Client: A phenylalanine stands out on one helix of this site, among leucine, valine and charged neighbours. The target is an ArpU family phage packaging/lysis transcriptional regulator from Lentilactobacillus.

Target sequence: MYFGRINKDKTIENSRRVLEKYEYMHNIELRELVSLQSPIMSDEPKAQNVNNSSEDKAIRFVQAKSYCSTVRNAIEVIENEVYRIILQDTYLVSNFQGNRSVMDHIASSGNRIEEAQFYRIKNEALICFAEVCPPVYIDNDMQKTFELLAFR

Starting minibinder: MEEETEQFEKFLELLDLLLESGNPMALMIIAKAIRKAGSGNPEDILKNIIKELASEDKKEEIEEAMKEGDKEKMKKLMDEALEEYKEEQEQ

Modelled complex:
């Protein structure tokens, strides 16, 4: 039982905000992973600013990895396969190919939805994501987590 | 594969285990360990994560499980350590 009526519009917006940041955070994860694997001490400049030390890079990596893991795991626990396909193909890719591509994937997976229903079902997937995704640090300072479910 | 690569893979495995739950406390523990290590070196960070999370007895168990590659034992030990850490913070 939830504590009040869900504000669907705000919840959908919160989910989009979290999911749309995934690509940015994933790029940070990949870039900083390379830096951690083979640091070149002779080529590593002294900090160009106070936020570029080797420990700051490691913290950015862990923040990005945590964010991406949280988002991926939340989508993976969604039972509805159509919701998972929509969220994965839309937000967890480096080059979104458009809603037609998502519809083709849904069809090839053995599921069938009508084109007219697509946006309604996408909104349902976004609400479902908000129900399962734990609070995340959406700001880089790790001071306050962001709650996805919004209530009227 | 060199020992450096093996240690980096163990570091990543440990991160995956701690971050699997999405618990903000795990992220804060890791960030604290990185600051105490004073570097971005995966081996130093790994040692400090274990030191921050675990009692001396559990540290030895974790290090042994890591050496053996026993992923299920590692997951159990990390979950226990995280729960104990959580209980200490709530006192």
């Amino acid at each position: 039982m939830y504590f009040g009526r869900i504000n669907k519009d705000k919840t959908i917006e919160n989910s989009r905000r979290v999911l749309e940041k995934y690509e940015y955070m994933h790029n940070i994860e990949l870039r900083e992973l390379v830096s951690l694997q083979s640091p070149i001490m002779s080529d590593e400049p002294k900090a160009q600013n106070v936020n570029n030390s080797s420990e700051d890079k490691a913290i950015r990596f862990v923040q990005a990895k945590s964010y991406c893991s949280t988002v991926r795991n939340a989508i993976e626990v969604i039972e509805n396969e159509v919701y998972r396909i929509i969220l994965q193909d839309t937000y967890l890719v480096s080059n979104f190919q458009g809603n037609r591509s998502v519809m083709d994937h849904i069809a090839s997976s053995g599921n069938r939805i009508e084109e007219a229903q697509f946006y309604r079902i996408k909104n349902e997937a976004l609400i479902c994501f908000a129900e399962v995704c734990p609070p995340v640090y959406i700001d880089n300072d790790m001071q306050k987590t962001f709650e996805l479910l919004a209530f009227r | 594969m060199e020992e450096e690569t093996e240690q980096f893979e163990k570091f990543l495995e440990l991160l995956d285990l701690l971050l699997e739950s999405g618990n903000p406390m795990a992220l804060m523990i890791i960030a604290k360990a990185i600051r105490k290590a004073g570097s971005g070196n995966p081996e130093d960070i790994l040692k400090n994560i274990i030191k921050e999370l675990a009692s001396e007895d559990k540290k030895e168990e974790i290090e042994e499980a890591m050496k053996e590659g026993d992923k299920e034992k590692m997951k159990k030990l990390m979950d226990e350590a995280l729960e104990e850490y959580k209980e200490e913070q709530e006192q």

How do they meet?

Consultant: That residue is the target's Phe61. The binder's first helix lies across it and reaches Leu33, Leu36, Gln37 and Lys65, while its second covers Glu55, Ala58, Ile59 and Val62. All the structures and binding effects here, however believable, are computed rather than measured.

Client: What do Leu15Arg and Glu20Tyr do to the starting binder?

Consultant: Together they come out far behind in the prediction, with no reliable placement on the target. Leu15 rests against the target's Phe61, Val62 and Lys65, whereas Glu20 only grazes its Asn73. Arginine plausibly suits that greasy patch and its positive lysine poorly, but neither swap is isolated.

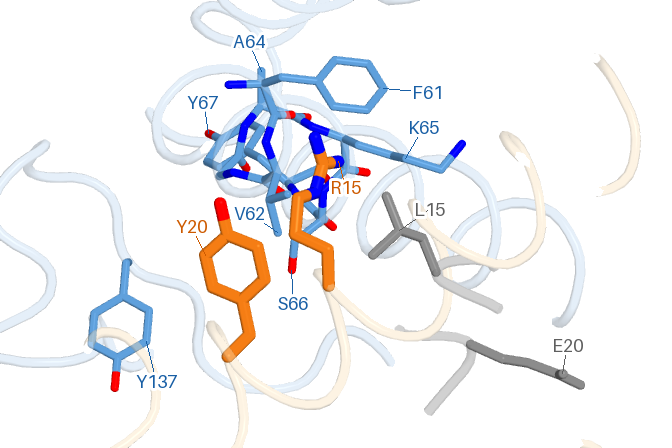
Leu15Arg and Glu20Tyr laid onto the earlier pose near the target's Phe61, Val62 and Lys65, with old side chains gray, new ones orange and target residues blue. Here and below, any dashes link polar atoms that lie close in one sampled model; only those that persist from model to model count as bonds in the text.

Client: And Ile34Ala with Pro42Ile?

Consultant: This variant also falls far behind, and its modelled position is uncertain. Ile34, on the second helix, covers the target's Glu55, Ala58 and Ile59, and alanine would leave much of that surface bare. Pro42, which starts the third helix and brushes the target's Leu36, could matter too.

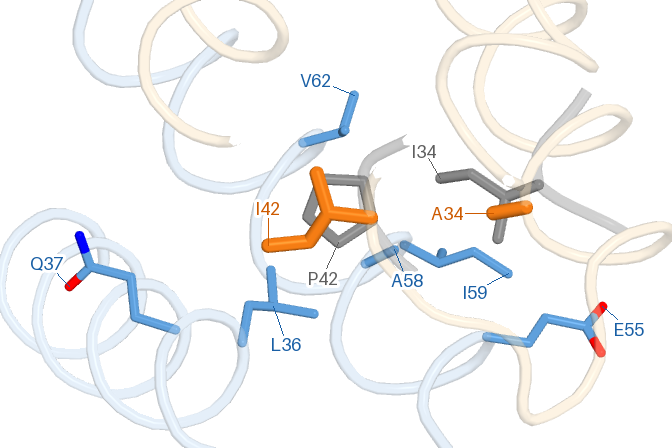
Ile34Ala and Pro42Ile with the target's Leu36, Glu55, Ala58 and Ile59.

Client: What about Met28Glu and Ile34His?

Consultant: The prediction puts them well behind, again without a trustworthy pose. Met28 only skims the target's Tyr137 and Met142. I suspect the polar histidine ring fits badly where isoleucine sits, although the new charge at 28 may share the blame.

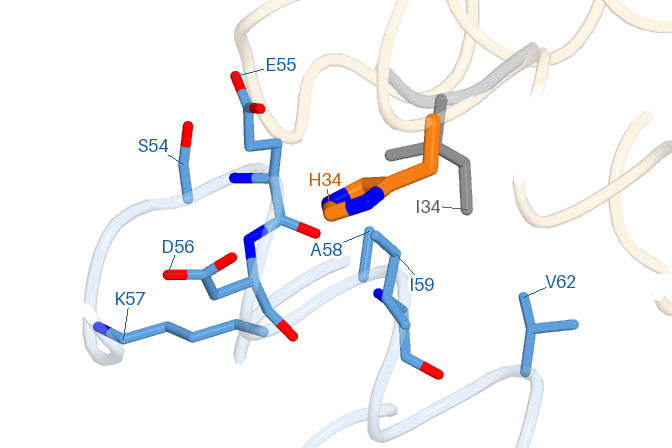
Ile34His laid onto the earlier pose, near the target's Glu55, Ala58 and Ile59.

Client: Does Asn41Asp change anything?

Consultant: It comes out about level. This binder loop position makes no lasting contact with the target as either amide or acid, so the charge probably faces water. The starting design remains the current lead.

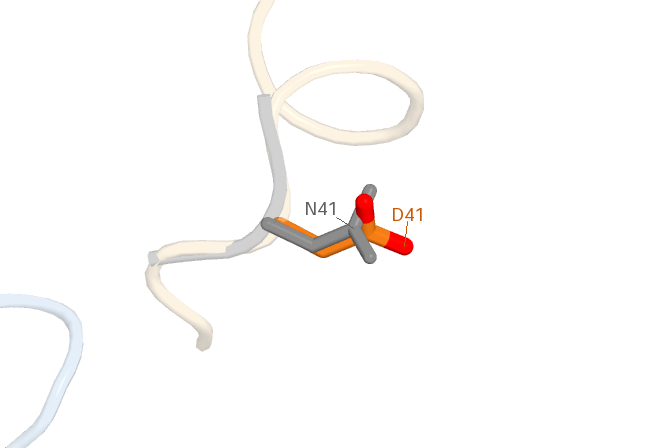
Asn41Asp, with no target residue close enough to draw.

Client: How does Glu20Phe fare?

Consultant: The prediction is essentially a tie, so it is not kept. Where glutamate hardly reaches the target's Asn73, phenylalanine leans on it, and a hydrogen bond involving the backbone appears. Extra contact at the rim evidently need not help. Tolerance of a ring here also points suspicion at Leu15Arg in the earlier pair.

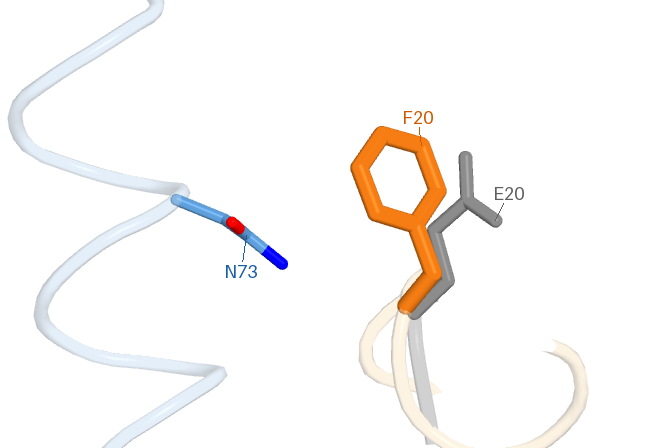
Epitope residue Asn73 of the target beside the binder's Glu20Phe.

Client: What happens with Pro24Phe and Gly40Lys?

Consultant: They land far behind, and no dependable complex emerges. Both sit in binder loops: Pro24 grazes the target's Tyr137, and Gly40 hydrogen bonds through its backbone to the target's Ser54. Proline restricts a backbone and glycine permits unusual turns, so either swap might distort its loop.

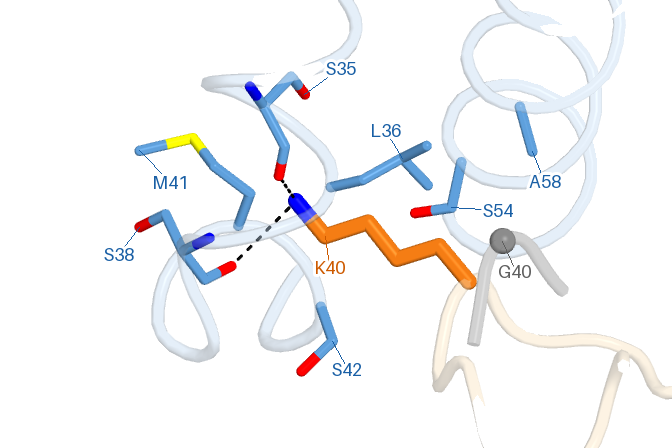
Gly40Lys with the target's Leu36, Ser54 and Ala58.

Client: And Phe8Leu with Leu15Val?

Consultant: This pair comes out ahead in the prediction and becomes the current lead. On the first helix, Phe8 touches the target's Leu33, Leu36 and Gln37, while Leu8 keeps Gln37 in this model. Val15 keeps the target's Lys65 but gives up Phe61 and Val62. Reduced contact does not explain a gain. Smaller hydrophobic side chains may let the helix settle better, but neither swap can take the credit alone.

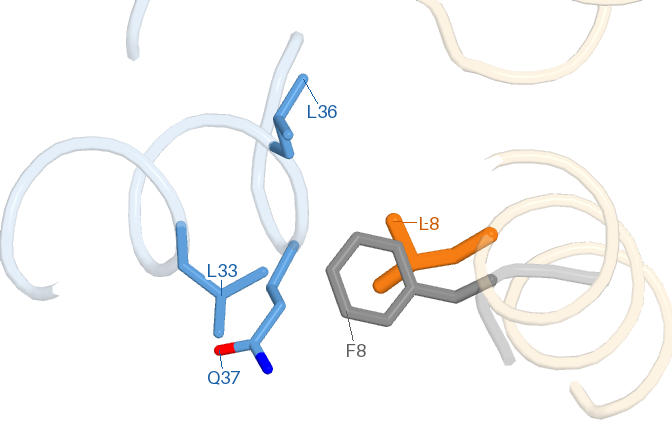
Phe8Leu with the target's Leu33, Leu36 and Gln37.

Client: With those carried forward, what does Pro42Asn do?

Consultant: It drops far behind the current lead. Asparagine turns a glancing contact into a hydrogen bond to the backbone of the target's Leu36, while the binder's Arg35 loses its salt bridge to the target's Glu55. My inference is that proline's rigidity, at the start of a helix, is worth more than the new bond.

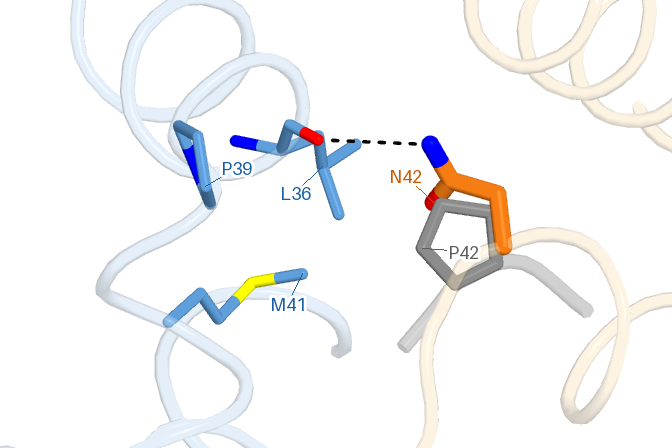
Pro42Asn with the target's Leu36, Pro39 and Met41.

Client: How about Ile34Tyr?

Consultant: That swap alone leaves the variant far behind, with no convincing pose. Tyrosine is probably too bulky for isoleucine's place against the target's Glu55, Ala58 and Ile59. Taken with the alanine and histidine pairs, it suggests a need for a medium-sized, branched hydrocarbon.

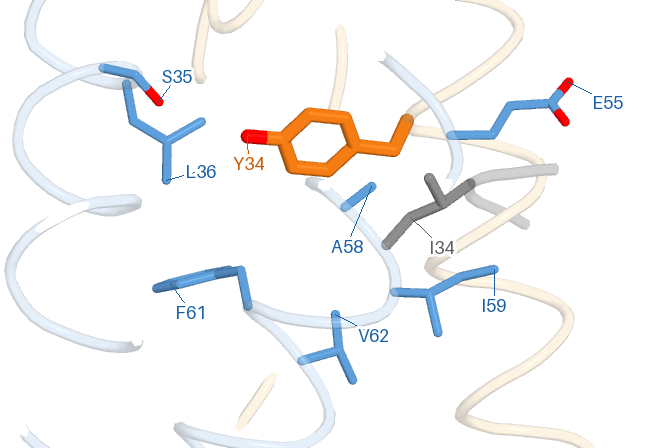
Ile34Tyr with the target's Glu55, Ala58, Ile59 and Val62.

Client: What does the prediction make of Pro42Asp?

Consultant: It comes out behind by a wide margin. Aspartate loses proline's light touch on the target's Leu36, and the binder's Arg35 loses both its packing and its salt bridge with the target's Glu55. Since every replacement so far fares badly, proline's role is probably to shape the binder.

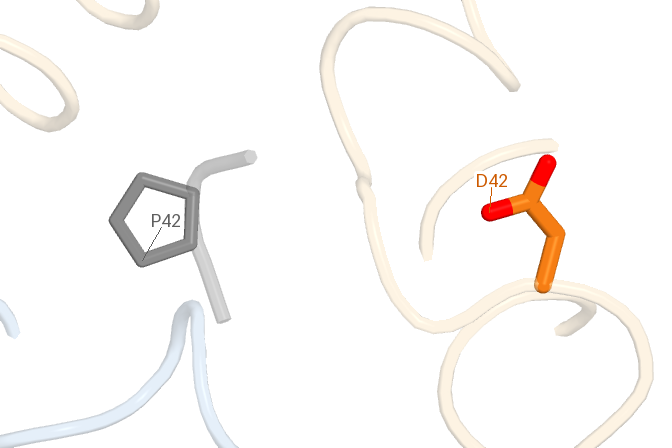
Pro42Asp with the old binder laid onto the new pose and no target residue near enough to draw.

Client: And Asn41Asp, this time on the current lead?

Consultant: Again it is neither ahead nor behind, and it is set aside. Neither side chain holds a steady contact with the target. The binder's Arg35 stops resting on the target's Glu55, at no apparent cost.

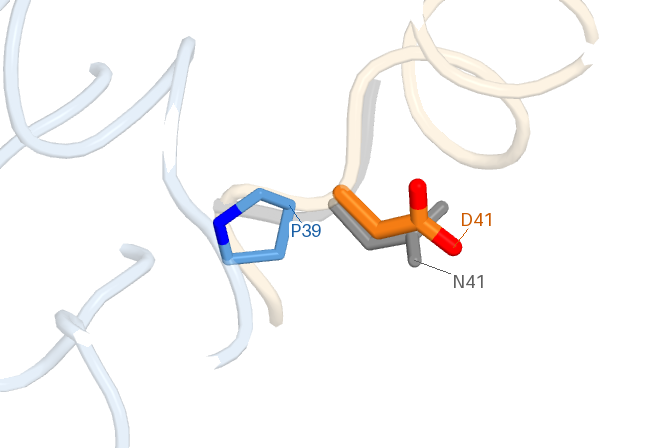
Asn41Asp with the target's Pro39.

Client: Where does Ala31Val end up?

Consultant: Ahead in the prediction, making it the current lead. On the second helix, alanine reaches the target's Met142, and valine keeps that contact while adding Ile59. Its extra methyl groups probably fill a hydrophobic gap between them. The binder's Arg35 loses its packing and salt bridge with the target's Glu55 here too, so that loss alone is unlikely to explain the setbacks at position 42.

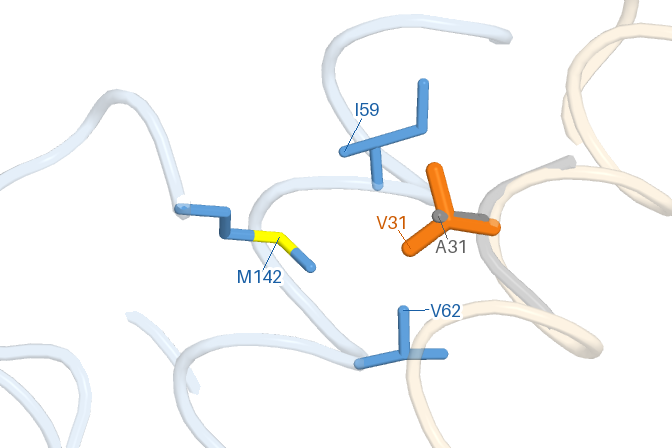
Ala31Val with the target's Ile59, Val62 and Met142.

Client: Building on that, what about Ser39Thr?

Consultant: The two come out roughly even, so serine stays. Either side chain in this binder loop just brushes the target's Ser54 and Glu55, and the added methyl seems to find nothing to fill.

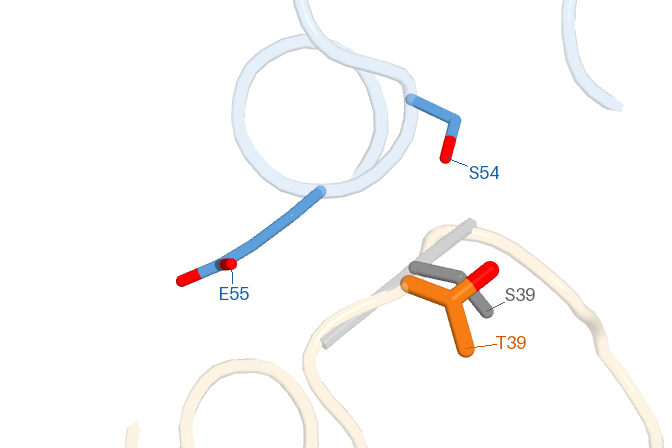
Ser39Thr with the target's Ser54 and Glu55.

Client: What follows from Phe11Ile and Gly38Asn?

Consultant: The variant finishes far behind in the prediction. Phe11, on the first helix, lies against the target's Phe61, a contact isoleucine fails to hold, and Asn38 loses glycine's slight touch on the target's Glu55. The binder shifts: its Leu12 meets the target's Leu36 and its Pro42 meets the target's Ile40, but the hydrogen bond from Gly40 to the target's Ser54 disappears. Losing the aromatic pairing is a plausible cause, though the swaps are not separated.

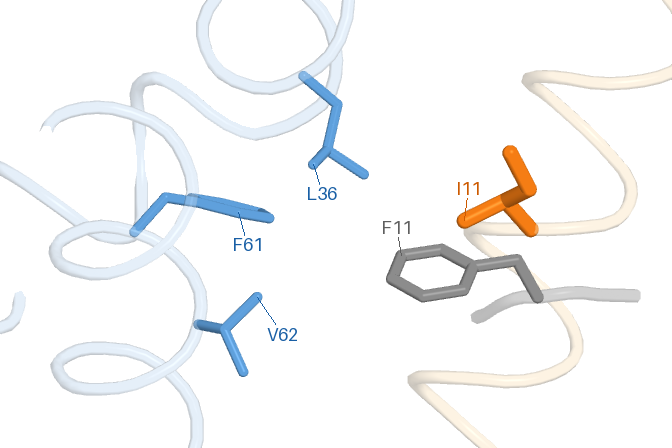
Phe11Ile with the target's Leu36, Phe61 and Val62.

Client: And Gly38Lys?

Consultant: It comes out about level and is not adopted. Like glycine, lysine only skims the target's Glu55, forming no salt bridge despite the opposite charge. This loop position can evidently take a side chain, which makes Phe11Ile the likelier culprit in the previous pair.

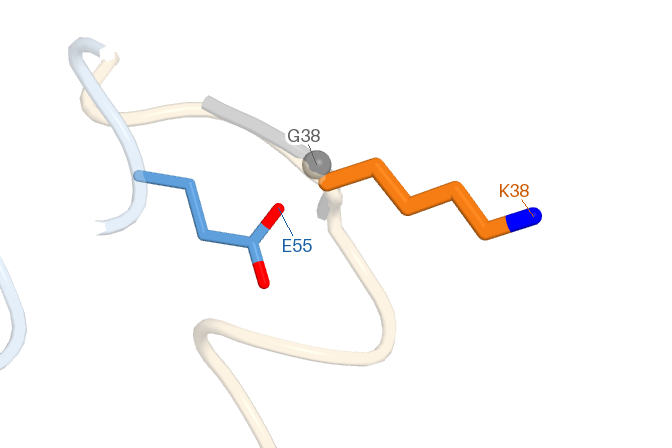
Gly38Lys with the target's Glu55.

Client: Which design is best overall?

Consultant: The one carrying Phe8Leu, Leu15Val and Ala31Val. It comes out ahead of the start in the prediction, with a confidently modelled interface.

Final sequence: MEEETEQLEKFLELVDLLLESGNPMALMIIVKAIRKAGSGNPEDILKNIIKELASEDKKEEIEEAMKEGDKEKMKKLMDEALEEYKEEQEQ

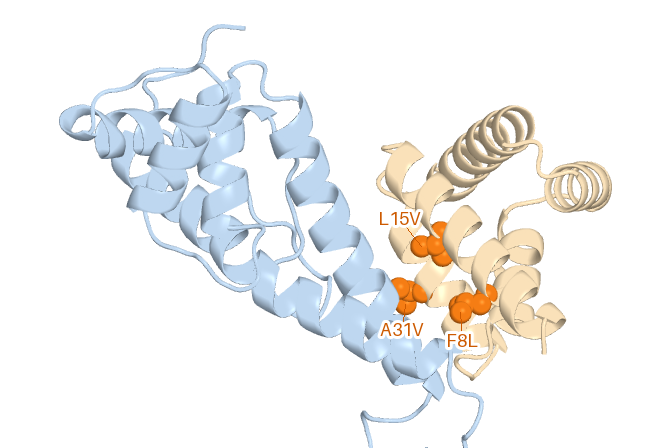
The final complex, with the target pale blue, the binder pale orange and side chains that differ from the start as orange spheres.

Client: So what does this target want from a binder?

Consultant: The predictions favor closely fitted hydrophobic side chains. On the binder's first helix, they favor Phe11 and Leu12 against the target's Phe61, with the smaller Leu8 and Val15 as a pair, Leu8 meeting the target's Leu36 and Gln37 in the final model. The binder's Val15 and Leu19 lie along the target's Lys65, and Asp16 forms a salt bridge with it.

On the second helix, they favor Val31 between the target's Ile59 and Met142, and Ile34 over its Ala58 and Ile59. The binder's Leu27 and Ile30 cover the target's Val62, although these, like Leu12, Asp16 and Leu19, are never varied.

They also favor keeping the binder's Pro42 and, less certainly, Gly40 with its backbone bond to the target's Ser54. Avoid a ring at 34 and, on the evidence of paired swaps, alanine there, arginine at 15 or the loss of the ring at 11. The single swaps at binder positions 20, 38, 39 and 41 offer no predicted gain.